Scientist: The target is a peptidase A2 domain-containing protein from unclassified Methanomassiliicoccales.

Target sequence: MVLSFKYKEVANPEGIKKKRPMVPVTFSNGEVSFETLALLDSGADASAISKEMAEVLGLDLTGKPEKSYGIGGAVDTITSRVNISVQKGHEHYIMTVDVRVILKDDIQLPPLLGRAGFFDEFEITFNDHKKKITLKKLDVVSRRFPKDNGQS

Starting minibinder: DELEEEILRLLAKLREALKSGNFEDFREVHKEFLKFFQENFFNYGSMSEREKKEFKELIRLIVKLARKVKQ

A model of the two together, with the target as the first chain:
């Protein structure tokens, strides 16, 4: 089962538009859901969202702040859990992942989908030449134990 | 401008729902807020300082009230 998406043209905070490997996703927590574009980032250990988005979703923010490191230096984050769903046509995948909530008071940062949790569920292909992303759902055979992570 | 007017409209609806105590009015404005938020999240950097302040106030108030209603 394969989902395919074209890159999306998204402006950075400076207004410069670039085609980036953004995927339409729904973040949810309980009854609250929020559709957005998220950047697939193989360089990120974990998924990340802004503090404001986490608050709108009603995520648990009582965790201990920890430093998370990137190109711009260290930022404080809290780990929480969130549901992520990816859908195209008849394909609909839902997973629960750890997410790092960025405690900076700025909601400009796009949501990031990182390796932990999200990349575990798919074989991901970035075709930068064609500006295309492919998500291939991993089969049961690829698991050491015959049940899906985070599904009940 | 158009964006500020929408933020102020949502704030006004939220305050009116709070005043009336009508749970359905709050649920309606919360639904409108979620749509507004998802449509404007990527535009935050382009907002004026006044619009940013008003948008943050809208977020703060809606989150606070949604938390209280869930209890």
């Amino acid at each position: 089962m394969v989902l395919s998406f074209k890159y999306k043209e998204v402006a950075n905070p400076e207004g410069i538009k670039k085609k980036r490997p953004m995927v339409p996703v729904t973040f949810s927590n309980g009854e609250v859901s929020f559709e957005t574009l998220a950047l697939l980032d193989s360089g990120a250990d974990a998924s990340a969202i802004s503090k404001e988005m986490a608050e709108v979703l009603g995520l648990d923010l009582t965790g201990k702040p920890e430093k998370s490191y990137g190109i711009g230096g260290a930022v404080d984050t809290i780990t929480s859990r969130v549901n992520i769903s990816v859908q195209k046509g008849h394909e609909h995948y839902i997973m629960t992942v750890d997410v790092r909530v960025i405690l900076k008071d700025d909601i400009q940062l796009p949501p990031l989908l990182g390796r932990a949790g999200f990349f575990d569920e798919f074989e991901i292909t970035f075709n930068d030449h064609k500006k295309k992303i492919t998500l291939k759902k991993l089969d049961v055979v690829s698991r050491r134990f015959p049940k899906d992570n985070g599904q009940s | 401008d158009e964006l500020e007017e929408e933020i102020l409209r949502l704030l006004a609806k939220l305050r009116e729902a709070l005043k009336s105590g009508n749970f359905e009015d709050f649920r309606e404005v919360h639904k409108e807020f979620l749509k507004f938020f998802q449509e404007n999240f990527f535009n935050y950097g382009s907002m004026s300082e006044r619009e940013k302040k008003e948008f943050k106030e809208l977020i703060r108030l809606i989150v606070k009230l949604a938390r209280k209603v869930k209890q």

Every structure and binding effect here is computed rather than measured.

The first candidate is F41M/N43T/K70R. What happens?

Colleague: Binder F41 rests against target M53, I107, L109 and P111, while N43 and K70 have no lasting partners. The modelled interaction is about unchanged, so the starting design remains the parent. M41 keeps only the M53 contact, and neither T43 nor R70 engages the target.

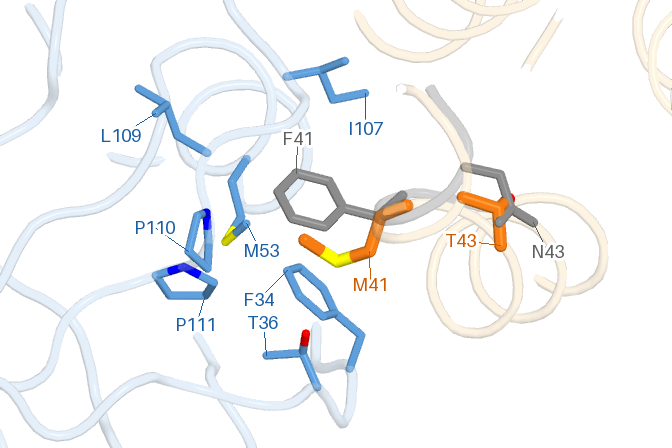
F41M and N43T, with old side chains gray, new ones orange and target residues, including M53, I107, L109 and P111, blue. Each close-up shows one of several predicted models, with close polar atoms joined by dashes; only those that persist from model to model count as bonds in the text.

Scientist: What about K70R alone, at that unengaged position in helix 3?

Colleague: Again the predicted strength holds level. The arginine preserves the positive charge and only grazes target G58.

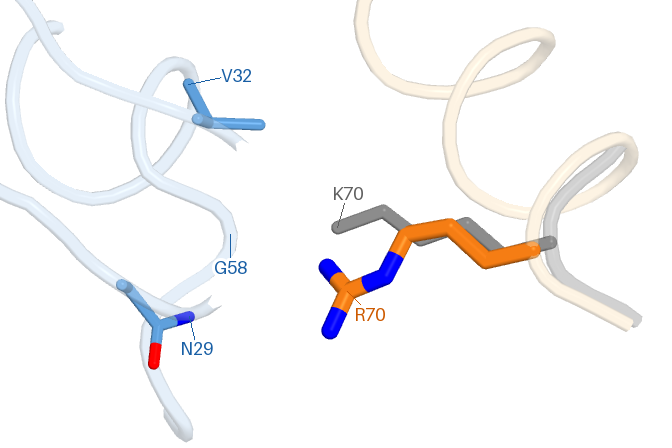
K70R with target N29, V32 and G58.

Scientist: And N43T alone, where the asparagine in helix 2 has no regular target contact?

Colleague: The modelled interaction gets weaker, and the binder cannot be placed reliably. Contacts don't explain this, especially as the first candidate tolerates the same substitution.

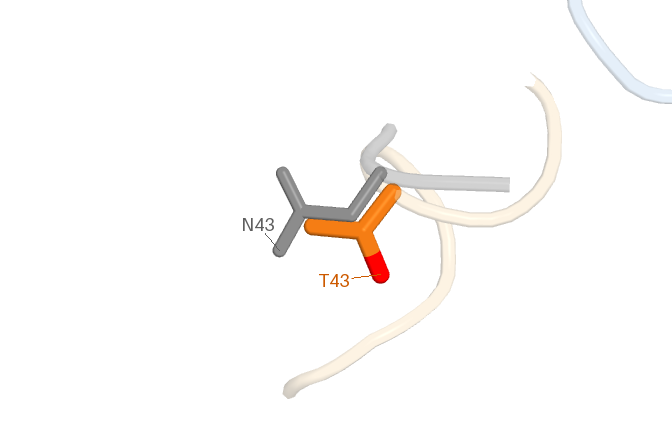
N43T, with no target residue near enough to draw.

Scientist: How does F41M/F42M/I62V fare?

Colleague: Binder F41 has the contacts I described, F42 meets target V10, M22, L37 and P110, and I62 has no steady partner. The modelled interaction gets much stronger, and this becomes the parent. M41 lies against target M53 and M42 against P110, while V62 stays unengaged. Flexible methionines may fit this nonpolar patch better than rigid rings, but no single substitution can take the credit.

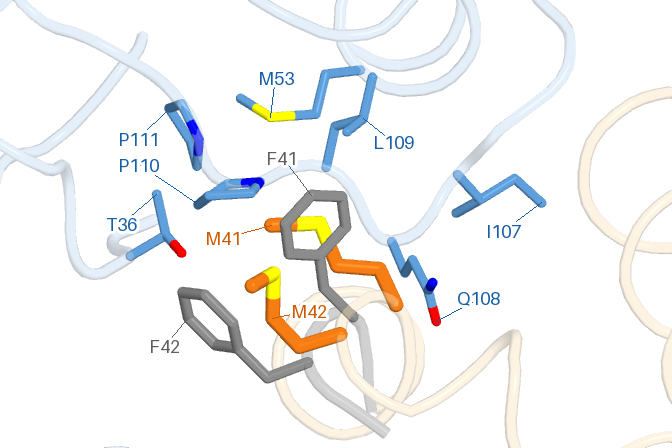
F41M and F42M with target residues including M53, L109 and P110.

Scientist: Binder Q38 touches target E35 and hydrogen-bonds to its backbone. What does Q38N do?

Colleague: It weakens the modelled interaction. Asparagine keeps the backbone bond and adds one to target T36, but its packing moves from E35 to T36. The longer glutamine may simply fit more comfortably.

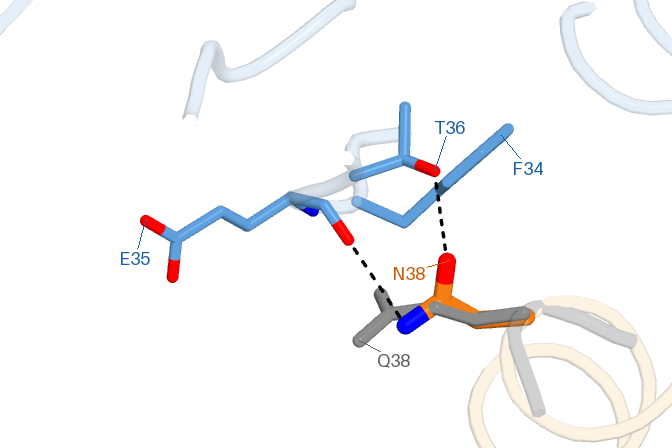
Q38N with target F34, E35 and T36.

Scientist: Binder V63 sits against target E55 and V56. What about V63A?

Colleague: The modelled interaction gets far weaker. Alanine reaches only E55. Binder F37 also loses target M53, and M42 loses P110 while gaining a backbone hydrogen bond to target Q108. Valine's bulk probably helps seat the wider interface.

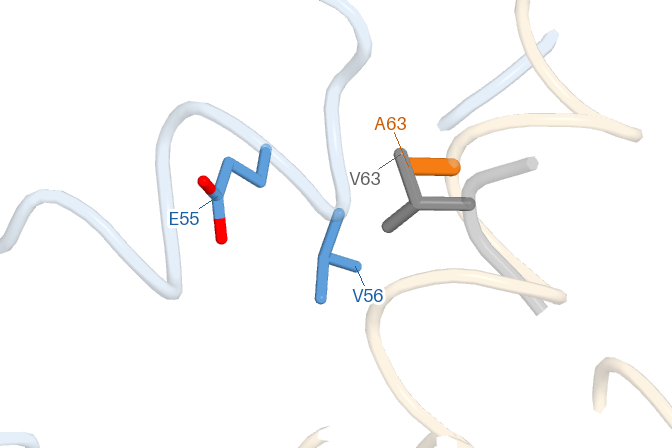
V63A with target E55 and V56.

Scientist: What comes of L34F/G45K/R67S?

Colleague: In the parent, L34 contacts target V32, G45 brushes target Q108, and R67 has no stable partner. Predicted binding is much weaker, with no dependable arrangement of the complex. The larger residues at 34 or 45 might crowd the target, but the three effects can't be separated.

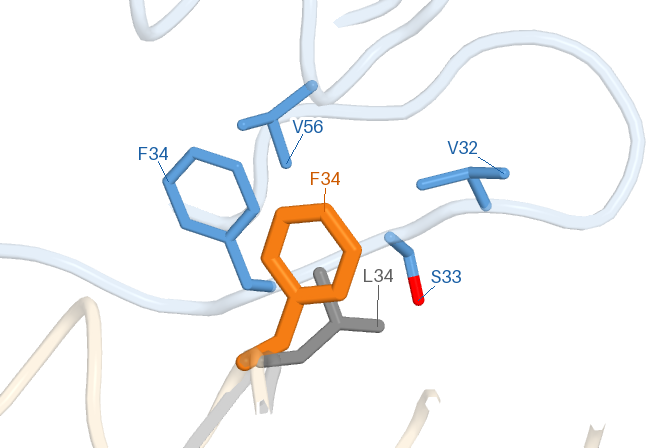
L34F, overlaid on the parent's pose, with target V32, S33, F34 and V56.

Scientist: Binder K56 forms a salt bridge with target D105. How does K56N compare?

Colleague: The modelled interaction weakens sharply, and the binder's placement becomes uncertain. Short, neutral asparagine cannot form a salt bridge, which suggests that this acidic loop favors a positive partner.

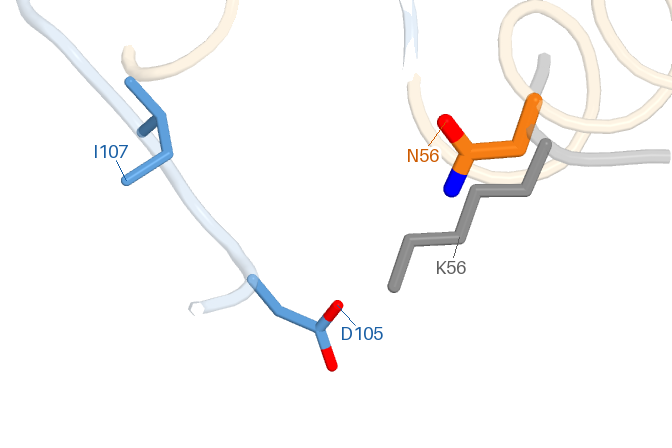
K56N with target D105 and I107.

Scientist: And M42S, replacing the methionine that lies on target P110?

Colleague: That gives a weaker modelled interaction. Serine makes no lasting contact, probably because it is too small and polar to cover the proline ring.

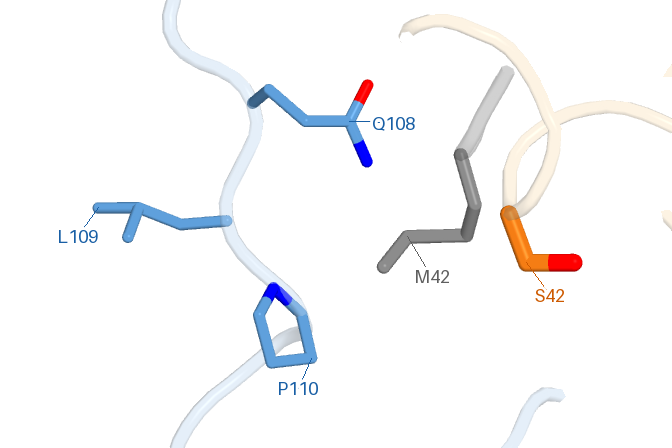
M42S with target Q108, L109 and P110.

Scientist: Binder F33 leans on target V56. What happens with F33Q?

Colleague: Predicted binding becomes far weaker, and no trustworthy pose emerges. A polar amide is likely a poor replacement for an aromatic ring against valine's methyl groups.

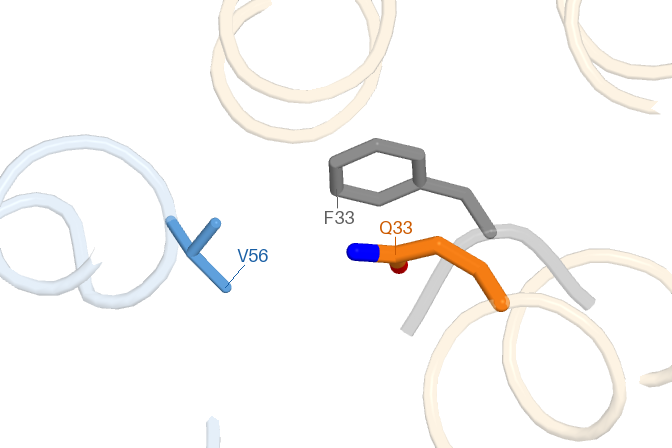
F33Q with target V56.

Scientist: Take Q38N/M41I/M42V, where the parent's residues meet target E35, M53 and P110, respectively. What is the result?

Colleague: A much weaker modelled interaction. N38 and I41 keep those partners, but V42 leaves P110 and only skims target V10 and L37. Binder K56 also loses its salt bridge. Side chains that branch near the backbone may suit this helix poorly, though Q38N is unfavorable alone and could share the blame.

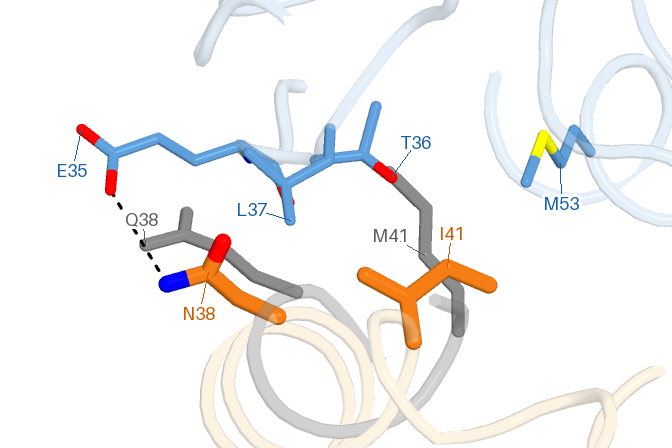
M41I and Q38N, with the parent overlaid on the new pose, beside target E35, T36, L37 and M53.

Scientist: Binder L3, in helix 1, has no persistent target contact. What does L3T do?

Colleague: The modelled interaction gets far stronger, making this the new parent. T3 doesn't engage the target either. Elsewhere, binder Y44 gains a hydrogen bond to target D106, and K56 switches its salt bridge from target D105 to D106. That pairing may help, but the contacts don't show how position 3 brings it about.

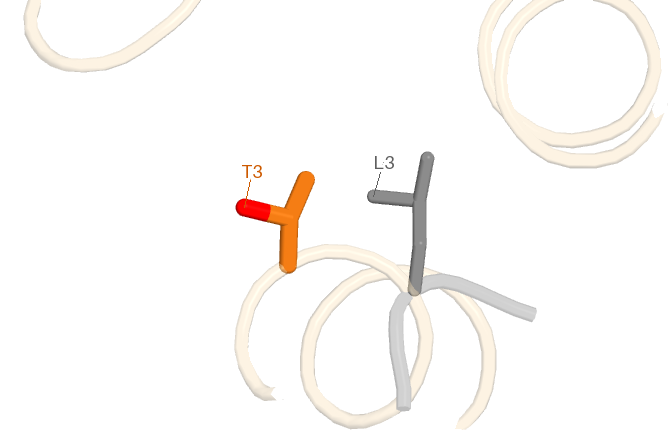
L3T, with no target residue close enough to show.

Scientist: Binder F37 nestles against target F34, M53 and V56. How about F37Y?

Colleague: The modelled interaction is greatly weakened, leaving no reliable placement. Tyrosine adds only a hydroxyl, but burying it among nonpolar side chains probably costs both room and hydrogen bonds to water.

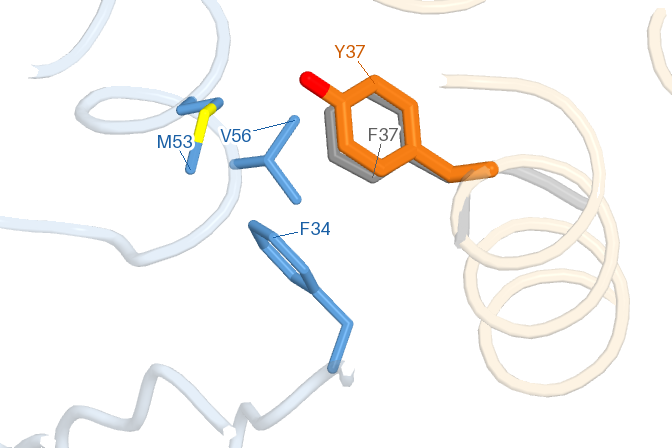
F37Y, overlaid on the parent's pose, with target F34, M53 and V56.

Scientist: What does V63R do at the valine touching target E55 and V56?

Colleague: It makes the modelled interaction much weaker. Arginine touches E55 without forming a salt bridge and loses V56. Binder M41 and I59 pick up target P111 and V56, respectively, but Y44 and F55 both lose target I107. Together with V63A, this suggests that the site needs a compact nonpolar side chain large enough to reach V56.

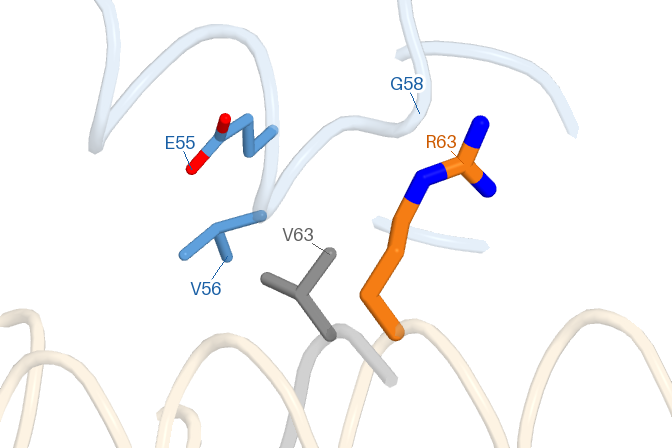
V63R with target E55, V56 and G58.

Scientist: And S46Q/V63A/A66L? Of those binder residues, only V63 has steady partners, target E55 and V56.

Colleague: Predicted binding gets far weaker. The binder shifts, with A63 keeping only E55, L66 meeting V56 and Q46 grazing target P13. Binder R27 gains a salt bridge to target E31, while H30 contacts target V32 and hydrogen-bonds to the V56 backbone. However, binder L34, F37 and M42 lose target V32, M53 and P110, respectively. The new contacts apparently don't repay that loss, and V63A is already costly alone in an earlier parent.

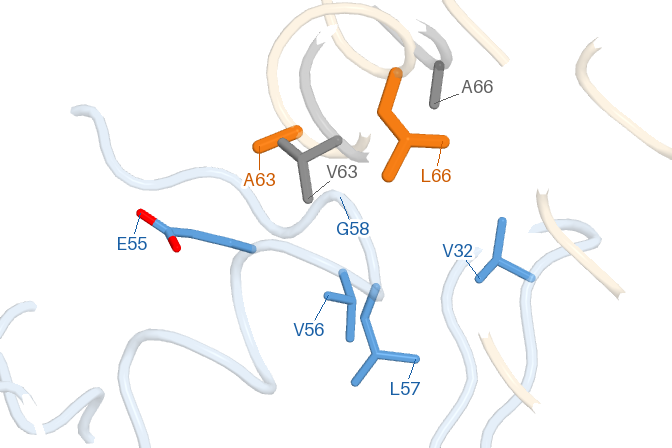
V63A and A66L with target residues including V32, E55 and V56.

Scientist: Binder K70 still has no regular contact. What does K70R do in the current parent?

Colleague: Here the modelled interaction gets much weaker. Arginine just brushes target G58, as it does in the starting design, where the substitution is neutral. The contacts don't explain the difference, so tolerance in one parent is no guarantee in another.

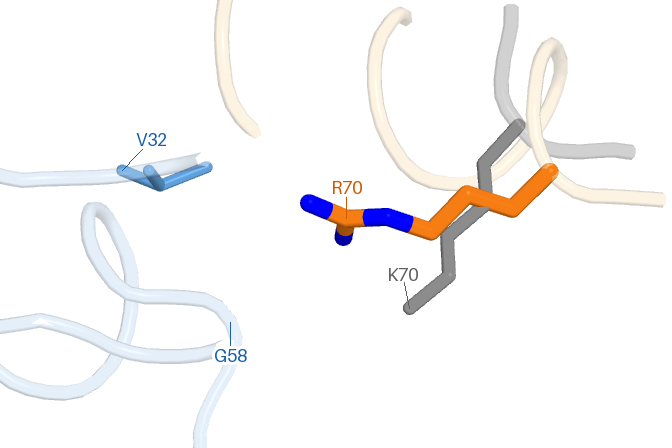
K70R with target V32 and G58.

Scientist: Which design comes out best overall?

Colleague: The one carrying L3T/F41M/F42M/I62V, whose modelled interaction is far stronger than the starting design's and whose interface is confidently predicted.

Its sequence is: DETEEEILRLLAKLREALKSGNFEDFREVHKEFLKFFQENMMNYGSMSEREKKEFKELIRLVVKLARKVKQ

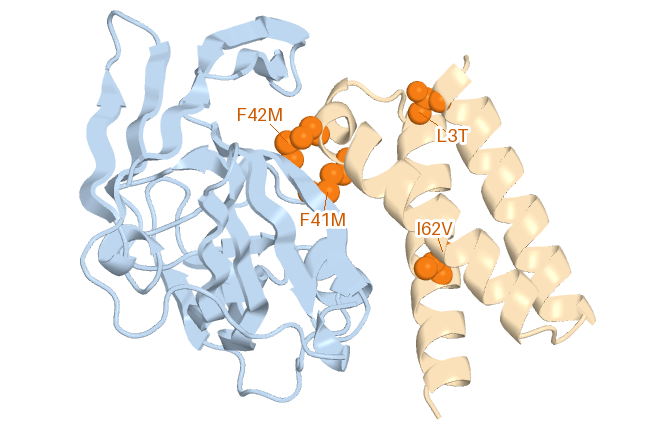
The whole final complex, with the target pale blue, the binder pale orange and side chains that differ from the start as orange spheres.

Scientist: So what does this target want from a binder?

Colleague: The predictions favor a mostly nonpolar face on helices 2 and 3. Binder F33, F37 and V63 gather around target V56, with F37 also covering target F34 and M53, and binder L34 meeting target V32. Methionines at 41 and 42, favored as a set with V62, reach target T36 and M53, and L109 and P110, respectively.

Around that face, they favor glutamine at 38 for the target's E35 backbone and lysine at 56 for its acidic loop. There binder Y44 also bonds to target D106 and joins F55 against target I107. Threonine at 3 is preferred too, apparently indirectly.

They disfavor added polarity at 33 or 37, shorter side chains at 38 or 42, removing the charge at 56, and either alanine or arginine at 63. Even positions with little target contact, such as 43 and 70, can weaken predicted binding and need checking in each new parent.